A binder for this site on the Rrf2 family transcriptional regulator from Alkalicoccobacillus had to deal with mixed chemistry: positively charged lysine and arginine side chains, several serines, an exposed strand backbone and a nonpolar patch. All structures and outcomes here were computed, with binding assessed from models of the complex rather than measured.

Target sequence: MRVKGGVEQAACILVILATQIKDVPVKSDVISERLQVSSSYLKKVMRKLVVHNLIQSVSGTNGGFTLARPIEEVTALELFEAIEGTDEFLQLDGVFQRTFPESSFLDKGEEIFKDAFLSAQQSYRERLADFTLEEMLKQITGFKQLELHDWNQTTPQIWSLNTFLKGAGDTK

Starting minibinder, 79 residues: SMTAKEQRDNVAALAVFLAEDDEDDEDIDEEDLEEDEAVFELAAELMKNDPDFGENEEDIEFEEEFREALEKFQKRRAR

Computed backbone of the complex, before any changes:
């Protein structure tokens, strides 16, 4: 089982939007350029994020994307499920019943087998639900409060980037 | 939480975004097109069912932009 690259991209999108100056949407071409993805691929990711109420789309000349909710309310689980879905790990198709049709052991054994996988699934869901995107950023940057800038400008130069990428700026 | 107008505008703006021309169309499969189409259908339903929609000039311009986006999407899907 493998987590798809869309989860990492969605996390980066949310970080961009969380650090954008207030009331100014970030344009899609800015996002696609930063992620180095095609515009058609970006549509897939952005559709999922809008539909799952993590971001909002804003129309018009000054449009783009904004957060739908504060970053401190967005969990890693919500991010994961917006991209990967909520399907159960294990779905049974009656193979136990077909293989062992007269065994009374089968009903209990099938339940035990299914419950092992559901329990594992619940464990990772609980782990991801305990992490907000804000908490992850604070651990990475060492800052308690995110600095804002306008991603719609061309490349922000040295000082603004260093203030919220503290770890990356410390060596310069 | 979103109001009904905010939800309508959000979904319609997403539809317009999904309809924009791409430099590389080969990343889109049939499942993605079906999901995109569902966004257009929802936006159209939200506009139709909103009794306040169409009462001002901004709504009229937005509906025209949405209709143009829908035409672009339908042409691309037909290819």
């Amino acid at each position: 089982m493998r987590v798809k690259g869309g989860v990492e991209q969605a996390a980066c999108i949310l970080v961009i939007l969380a650090t954008q100056i207030k009331d100014v949407p970030v344009k899609s071409d800015v996002i696609s350029e930063r992620l180095q993805v095609s515009s058609s691929y970006l549509k897939k990711v952005m559709r999922k994020l809008v539909v799952h109420n993590l971001i909002q789309s804003v129309s018009g000349t000054n449009g783009g994307f904004t957060l739908a909710r504060p970053i401190e309310e967005v969990t890693a689980l919500e991010l994961f499920e917006a991209i990967e879905g909520t399907d159960e790990f294990l779905q049974l198709d009656g193979v136990f019943q077909r293989t062992f049709p007269e065994s009374s052991f089968l009903d209990k054994g099938e339940e035990i087998f299914k419950d092992a996988f559901l329990s594992a699934q619940q464990s990772y869901r609980e782990r991801l639900a305990d992490f907000t995107l804000e908490e992850m950023l604070k651990q990475i940057t060492g800052f308690k409060q995110l600095e804002l800038h306008d991603w719609n400008q061309t490349t922000p130069q040295i000082w603004s980037l260093n203030t919220f990428l503290k770890g990356a700026g410390d060596t310069k | 939480s979103m109001t009904a107008k905010e939800q309508r505008d959000n979904v319609a703006a997403l539809a317009v975004f999904l309809a924009e021309d791409d430099e590389d169309d080969e990343d889109i499969d049939e499942e993605d097109l079906e999901e995109d189409e569902a966004v257009f259908e929802l936006a159209a339903e939200l506009m139709k069912n909103d009794p306040d929609f169409g009462e001002n000039e901004e709504d009229i311009e937005f509906e025209e932009e949405f209709r143009e986006a829908l035409e672009k999407f339908q042409k691309r899907r037909a290819r």

In the starting model, the binder's first helix lay against target Gln56 to Ser59 and set Leu14, Phe17 and Leu18 against the target helix bearing Lys43, Met46 and Arg47. An acidic binder loop met target Ser38 to Ser40, and the second helix formed salt bridges with target Lys44 and Arg47. Each variant was made from, and compared with, the best binder so far, called the baseline.

The first variant, p.Phe17Tyr with p.Glu34Asp, came out ahead in the prediction. Binder Tyr17 packed against target Ser28, Lys43, Met46 and Phe65 just as phenylalanine had, while position 34 in the second helix had no lasting contact in either form. A hydroxyl may suit this partly polar pocket, but the contacts did not explain the gain. Both substitutions entered the baseline.

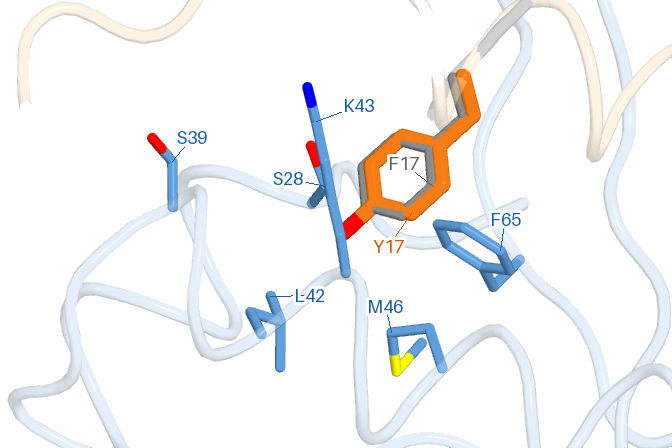
Binder p.Phe17Tyr, with the old side chain gray and the new one orange, among blue target residues including Ser28, Lys43, Met46 and Phe65. In every panel, a dashed line is a polar contact in that particular model; some don't hold up in repeat predictions, and the text doesn't count them.

With p.Leu14Met in the first helix, predicted binding was weaker. Methionine kept leucine's contacts with target Arg47 and Val50 and added Met46 and Ser57. However, binder Ala13 left target Ser59, and binder Asp32 lost its salt bridge to target Arg47. The longer side chain may have gained its contacts by displacing others.

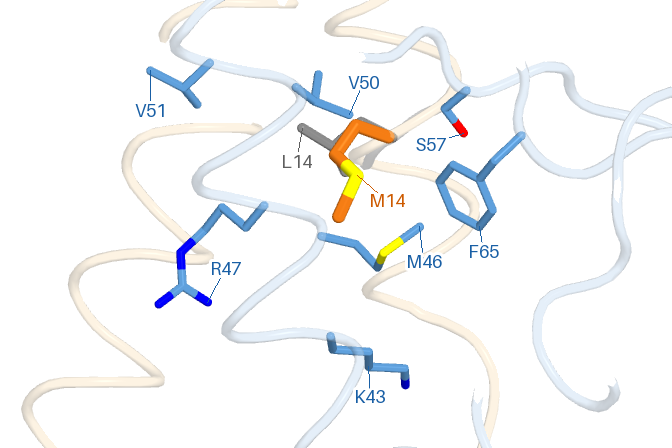
Binder p.Leu14Met beside target Met46, Arg47, Val50 and Ser57.

The pair p.Met2Phe and p.Leu18His was strongly disfavored by the calculation. In the baseline, Met2 near the binder's N-terminus rested on target Gln56, while Leu18 lay against target Lys43 and Arg47 and hydrogen-bonded to Lys43 through its backbone. The variant could not be placed reliably on the target, so neither new ring could be singled out.

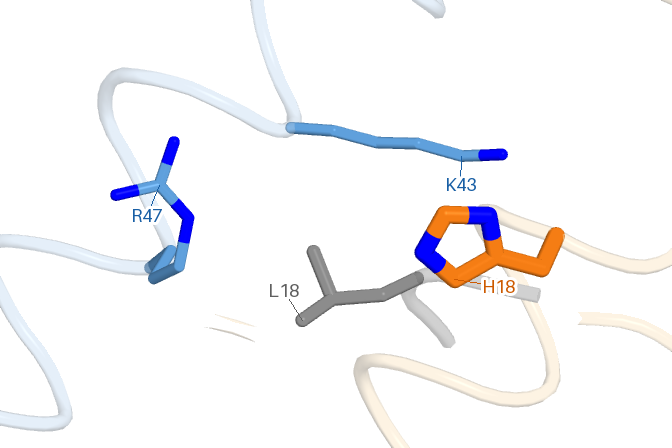
Binder p.Leu18His, laid onto the baseline's pose, near target Lys43 and Arg47.

Combining p.Leu18Val, p.Glu26Arg and p.Asp36Gly had a large negative predicted effect. The shorter Val18 kept the backbone hydrogen bond but no longer packed against target Lys43 or Arg47. Gly36 removed a salt bridge from the second helix to target Arg47, and loop position 26 lost its faint contact with target Ser40. Binder Tyr17 gained a backbone hydrogen bond to target Lys43, while binder Ala13 lost one to target Ser57. A looser hold on Arg47 was a plausible cause.

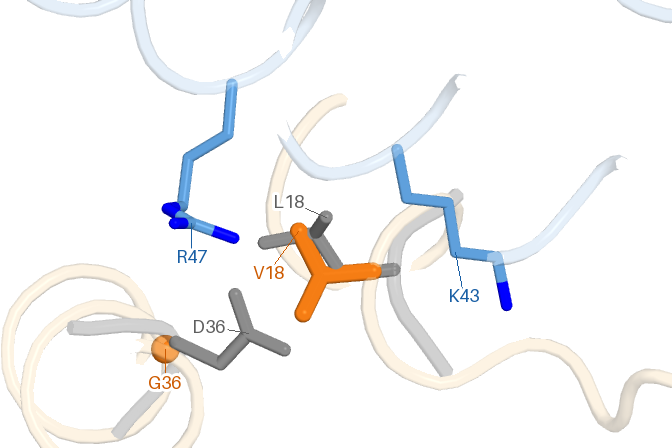
Binder p.Leu18Val and p.Asp36Gly with target Lys43 and Arg47.

The charge reversals p.Glu26Lys and p.Glu35Lys left the prediction essentially unchanged and were not kept. Binder Lys26 had no persistent partner. Lys35 still lay against target Arg47, although a salt bridge had become a pairing of like charges, which suggested that this particular bridge contributed little.

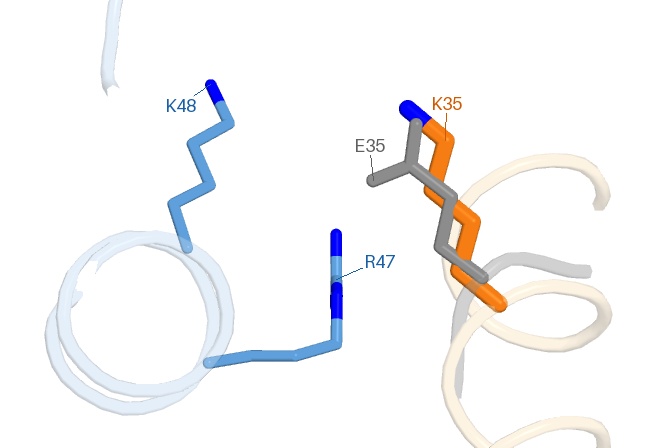
Binder p.Glu35Lys near target Arg47 and Lys48.

A variant carrying p.Ala13Pro, p.Asp32Met and p.Asp36Ile came out behind in the prediction. Pro13 still covered target Ser57 to Ser59 but lacked alanine's backbone hydrogen bond to Ser57, and binder Met2 and Asn10 let go of the same strand. Met32 traded salt bridges with target Lys44 and Arg47 for packing against Lys43 and Lys44, and Ile36 gave up the bridge to Arg47. New contacts from binder Asp24 to target Ser39 and binder Asp29 to target Lys44 apparently did not compensate. Helix distortion by proline and the lost charges could each have mattered.

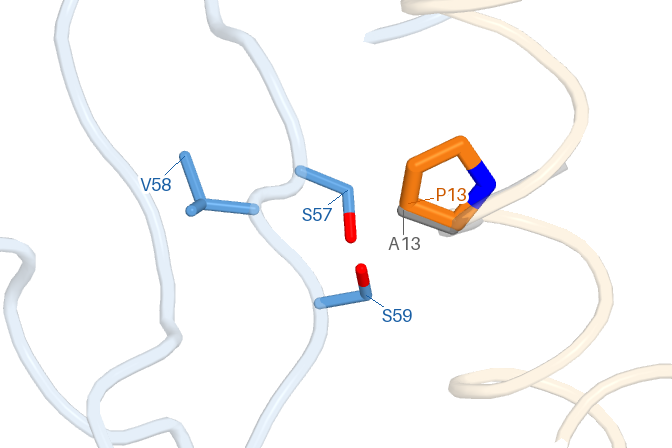
Binder p.Ala13Pro against target Ser57, Val58 and Ser59.

Together, p.Asp36Pro and p.Phe62Tyr were computed to be highly unfavorable. Binder Asp36 had paired with target Arg47, whereas Phe62 in the third helix only grazed target Ser59. No trustworthy arrangement of the complex emerged. Proline removed a charge and may have disrupted the second helix, but its effect was not isolated.

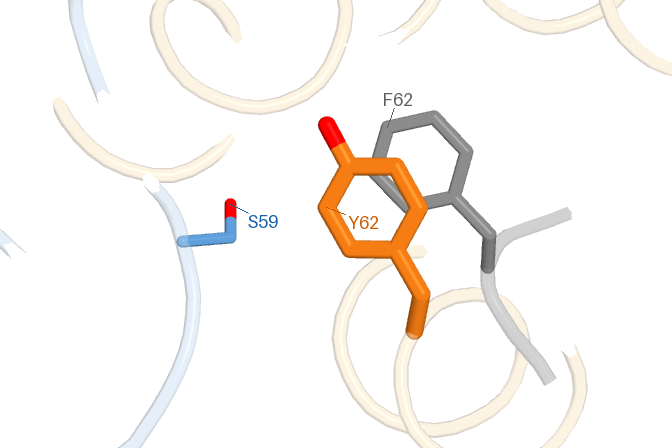
Binder p.Phe62Tyr next to target Ser59.

Shortening two acidic side chains, through p.Glu26Asp and p.Glu35Asp, was neutral in the calculation. Binder Asp26 still brushed target Ser40, and Asp35 preserved both packing and the salt bridge with target Arg47. The backbone hydrogen bond from binder Ala13 to target Ser57 disappeared at no evident cost. The baseline stood.

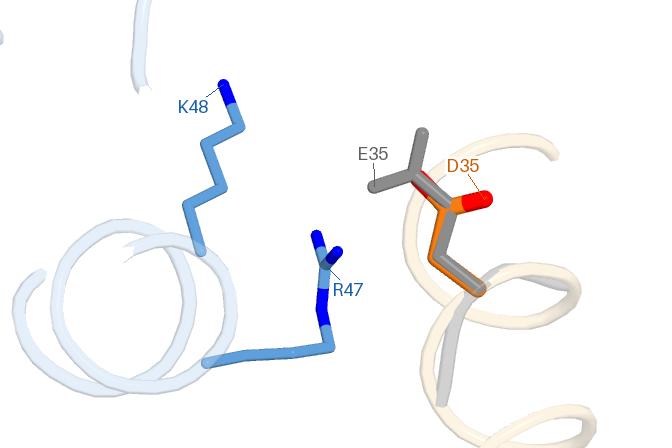
Binder p.Glu35Asp near target Arg47 and Lys48.

The loop substitution p.Ile28Leu came out about level in the prediction and was set aside. The side chain moved from target Ser40 to Lys44, seemingly exchanging one contact for another of similar worth.

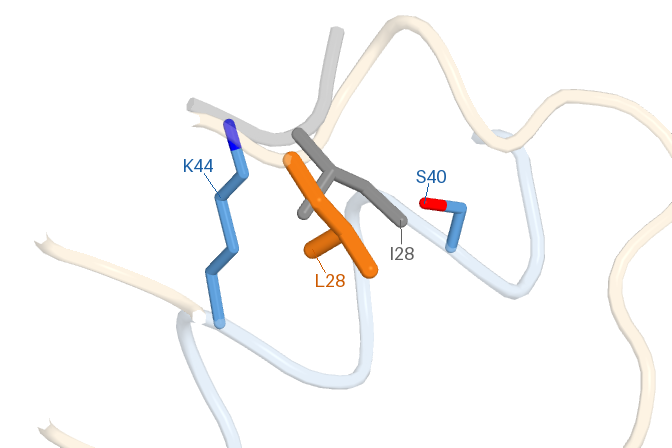
Binder p.Ile28Leu with target Ser40 and Lys44.

For p.Tyr17Phe with p.Glu26Asp, the predicted effect was negative. Phe17 met the same target residues as tyrosine, and Asp26 drifted from target Ser40. Because p.Glu26Asp had been tolerated in an earlier pair, the missing hydroxyl was the likelier cause. That agreed with the first variant, although no specific contact accounted for it.

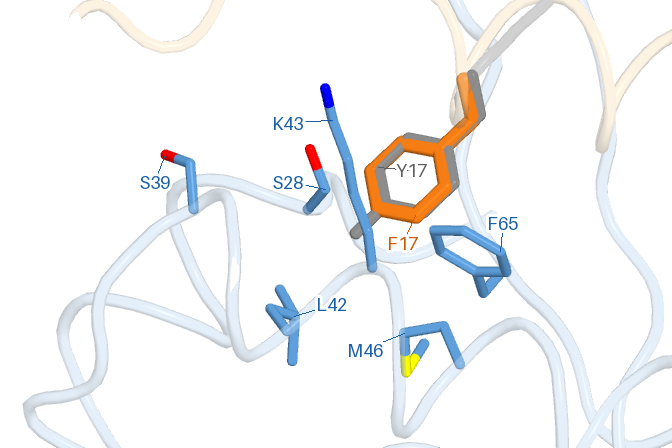
Binder p.Tyr17Phe among target Ser28, Lys43, Met46 and Phe65.

On its own, p.Asn10Ser in the first helix was favored by the calculation and joined the baseline. Like asparagine, serine packed against target Gln56 and hydrogen-bonded to the backbone of target Ser57, while binder Ala13 lost its backbone bond to that residue. The smaller side chain perhaps fitted the strand more easily, but the contacts showed no clear reason.

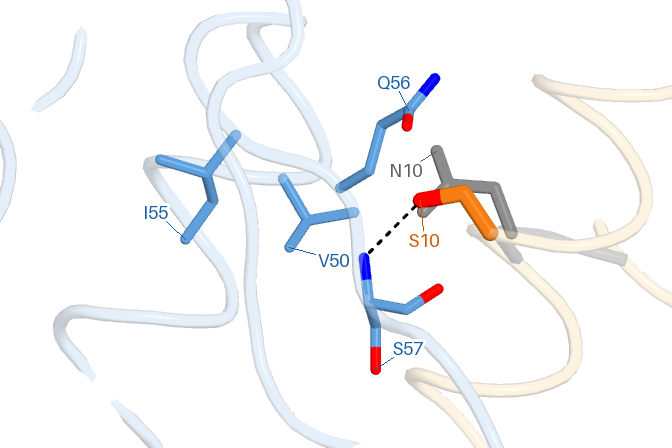
Binder p.Asn10Ser beside target Ile55, Gln56 and Ser57.

With p.Met2Phe, p.Leu18Met and p.Ala19Ser, predicted binding was much weaker. Binder Met2 had by now settled against target Asn53, Gln56 and Ala68, which the more rigid phenylalanine only skimmed. Met18 retained target Arg47 but lost both packing and the backbone hydrogen bond with Lys43, and Ser19 lost alanine's marginal contact with that lysine. Either region could have been responsible.

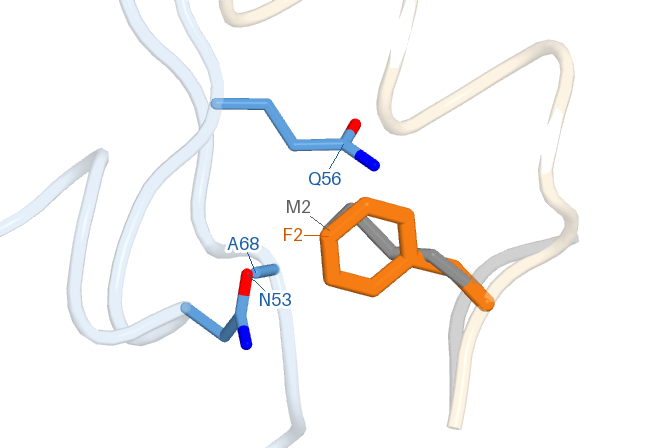
Binder p.Met2Phe with target Asn53, Gln56 and Ala68.

The combination of p.Ala12Ile, p.Asp22Asn and p.Ala38Lys was computed to be favorable and became the baseline. Binder positions 12 and 38, both helical, had no stable target contact before or after. In the loop, Asp22 had contacted target Ser39 and Ser40 and formed a salt bridge with Lys43. Asn22 left Ser39, stayed on Ser40, and both packed against and hydrogen-bonded to Lys43. Binder Glu35 also lost its salt bridge to target Arg47. A neutral amide thus seemed an adequate partner for the lysine, though the gain could not be assigned to one substitution.

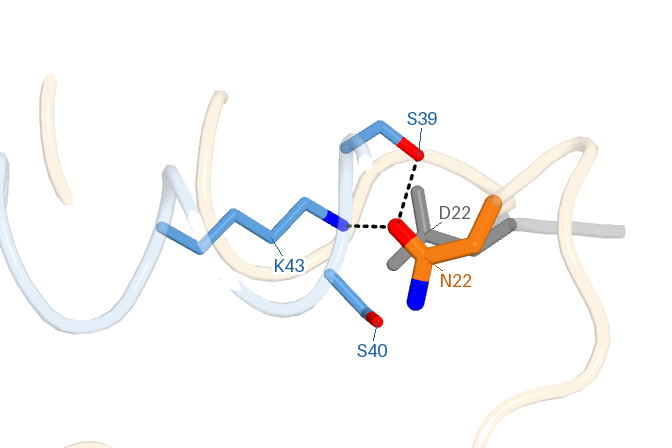
Binder p.Asp22Asn near target Ser39, Ser40 and Lys43.

The variant with p.Leu18Gln and p.Asp24Asn came out far behind in the prediction. Gln18 still touched target Lys43 but lost the backbone hydrogen bond and the packing against target Arg47. Asn24 abandoned target Ser38 to Ser40, where aspartate had made a network of hydrogen bonds that probably suited a carboxylate. Binder Tyr17, Glu20 and Asn22 also lost contacts with target Met46, Lys43 and Ser40, respectively. Despite a new salt bridge from binder Asp36 to target Lys43, the interface appeared broadly loosened.

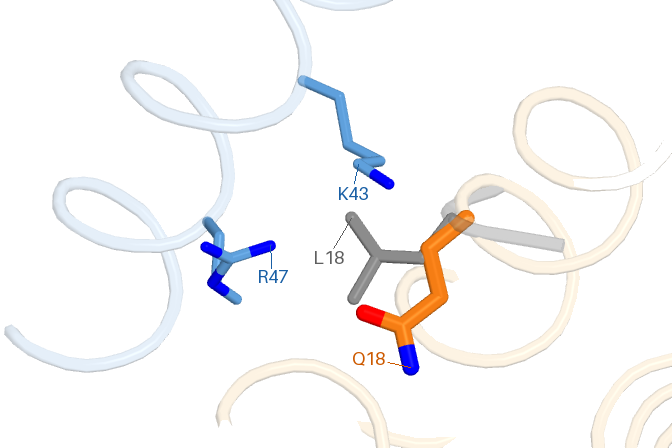
Binder p.Leu18Gln with target Lys43 and Arg47.

The calculation strongly disfavored the set p.Tyr17Glu, p.Leu18Asp and p.Asn22Ser. It yielded no dependable binding geometry, so the new contacts were unknown. All three original residues had packed against target Lys43, and Tyr17 also against Met46 and Phe65. Even on a positively charged site, carboxylates were probably poor replacements for nonpolar packing, since burying them means stripping away water.

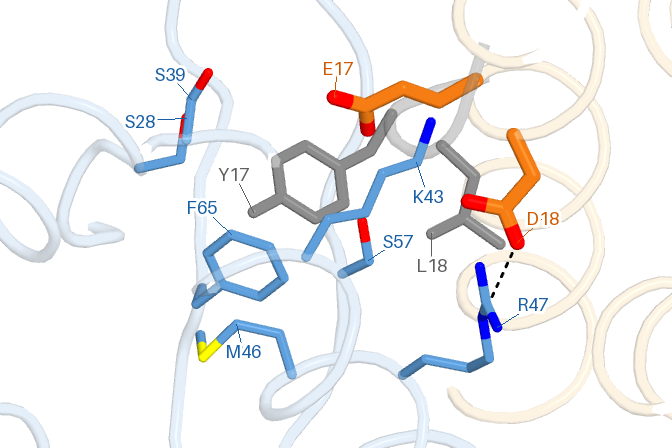
Binder p.Tyr17Glu and p.Leu18Asp with target Lys43, Met46, Arg47 and Phe65.

Predicted binding hardly moved with p.Glu20Ala, which was not carried forward. This loop residue hydrogen-bonded to target Lys43 through its backbone, and alanine did the same, so the acidic side chain appeared dispensable.

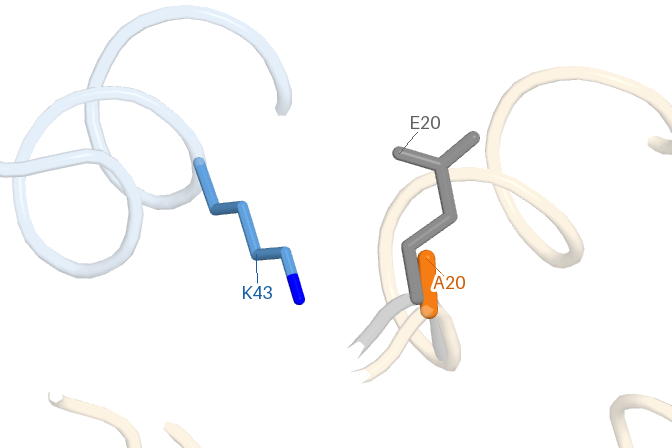
Binder p.Glu20Ala beside target Lys43.

The single substitution p.Leu18Ile made no appreciable difference to the prediction, and leucine stayed. Isoleucine lost packing against target Lys43 but kept both the backbone hydrogen bond to it and the packing against target Arg47. Valine, methionine and glutamine had each lost at least one of those two features, which suggested that they mattered together, although those variants all carried other substitutions.

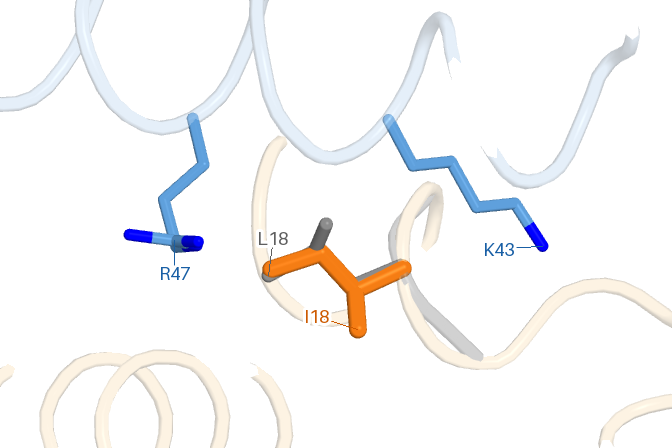
Binder p.Leu18Ile with target Lys43 and Arg47.

The best design overall carried p.Asn10Ser, p.Ala12Ile, p.Phe17Tyr, p.Asp22Asn, p.Glu34Asp and p.Ala38Lys. It came out far ahead of the start in the prediction, with a confidently modelled interface.

Final sequence: SMTAKEQRDSVIALAVYLAEDNEDDEDIDEEDLDEDEKVFELAAELMKNDPDFGENEEDIEFEEEFREALEKFQKRRAR

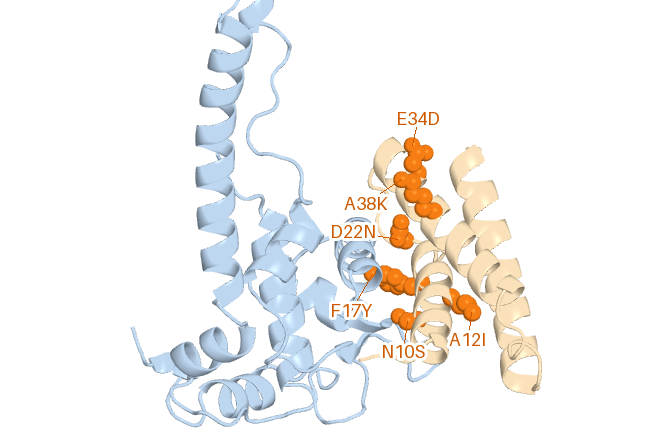
The whole final complex, with the target pale blue, the binder pale orange and the side chains that differ from the start as orange spheres.

Taken together, the predictions favored a binder whose first helix supplied the central packing: tyrosine at 17 against target Ser28, Lys43, Met46 and Phe65, leucine rather than methionine at 14, and leucine or isoleucine at 18 against target Arg47. Along the target strand they favored serine at binder position 10, with Met2 and Ala13 retained. Around this core, the preferred design placed Asn22 on target Lys43, Asp24 on target Ser38 to Ser40, Asp32 on target Lys44 and Arg47, and Asp36 on target Arg47. Binder positions 20, 26, 28 and 35 tolerated some change. The changes to avoid, all seen only in combinations, were polar residues, valine or methionine at 18, an acid at 17, phenylalanine at 2, proline in the contacting helices, and loss of the aspartates at 24, 32 and 36.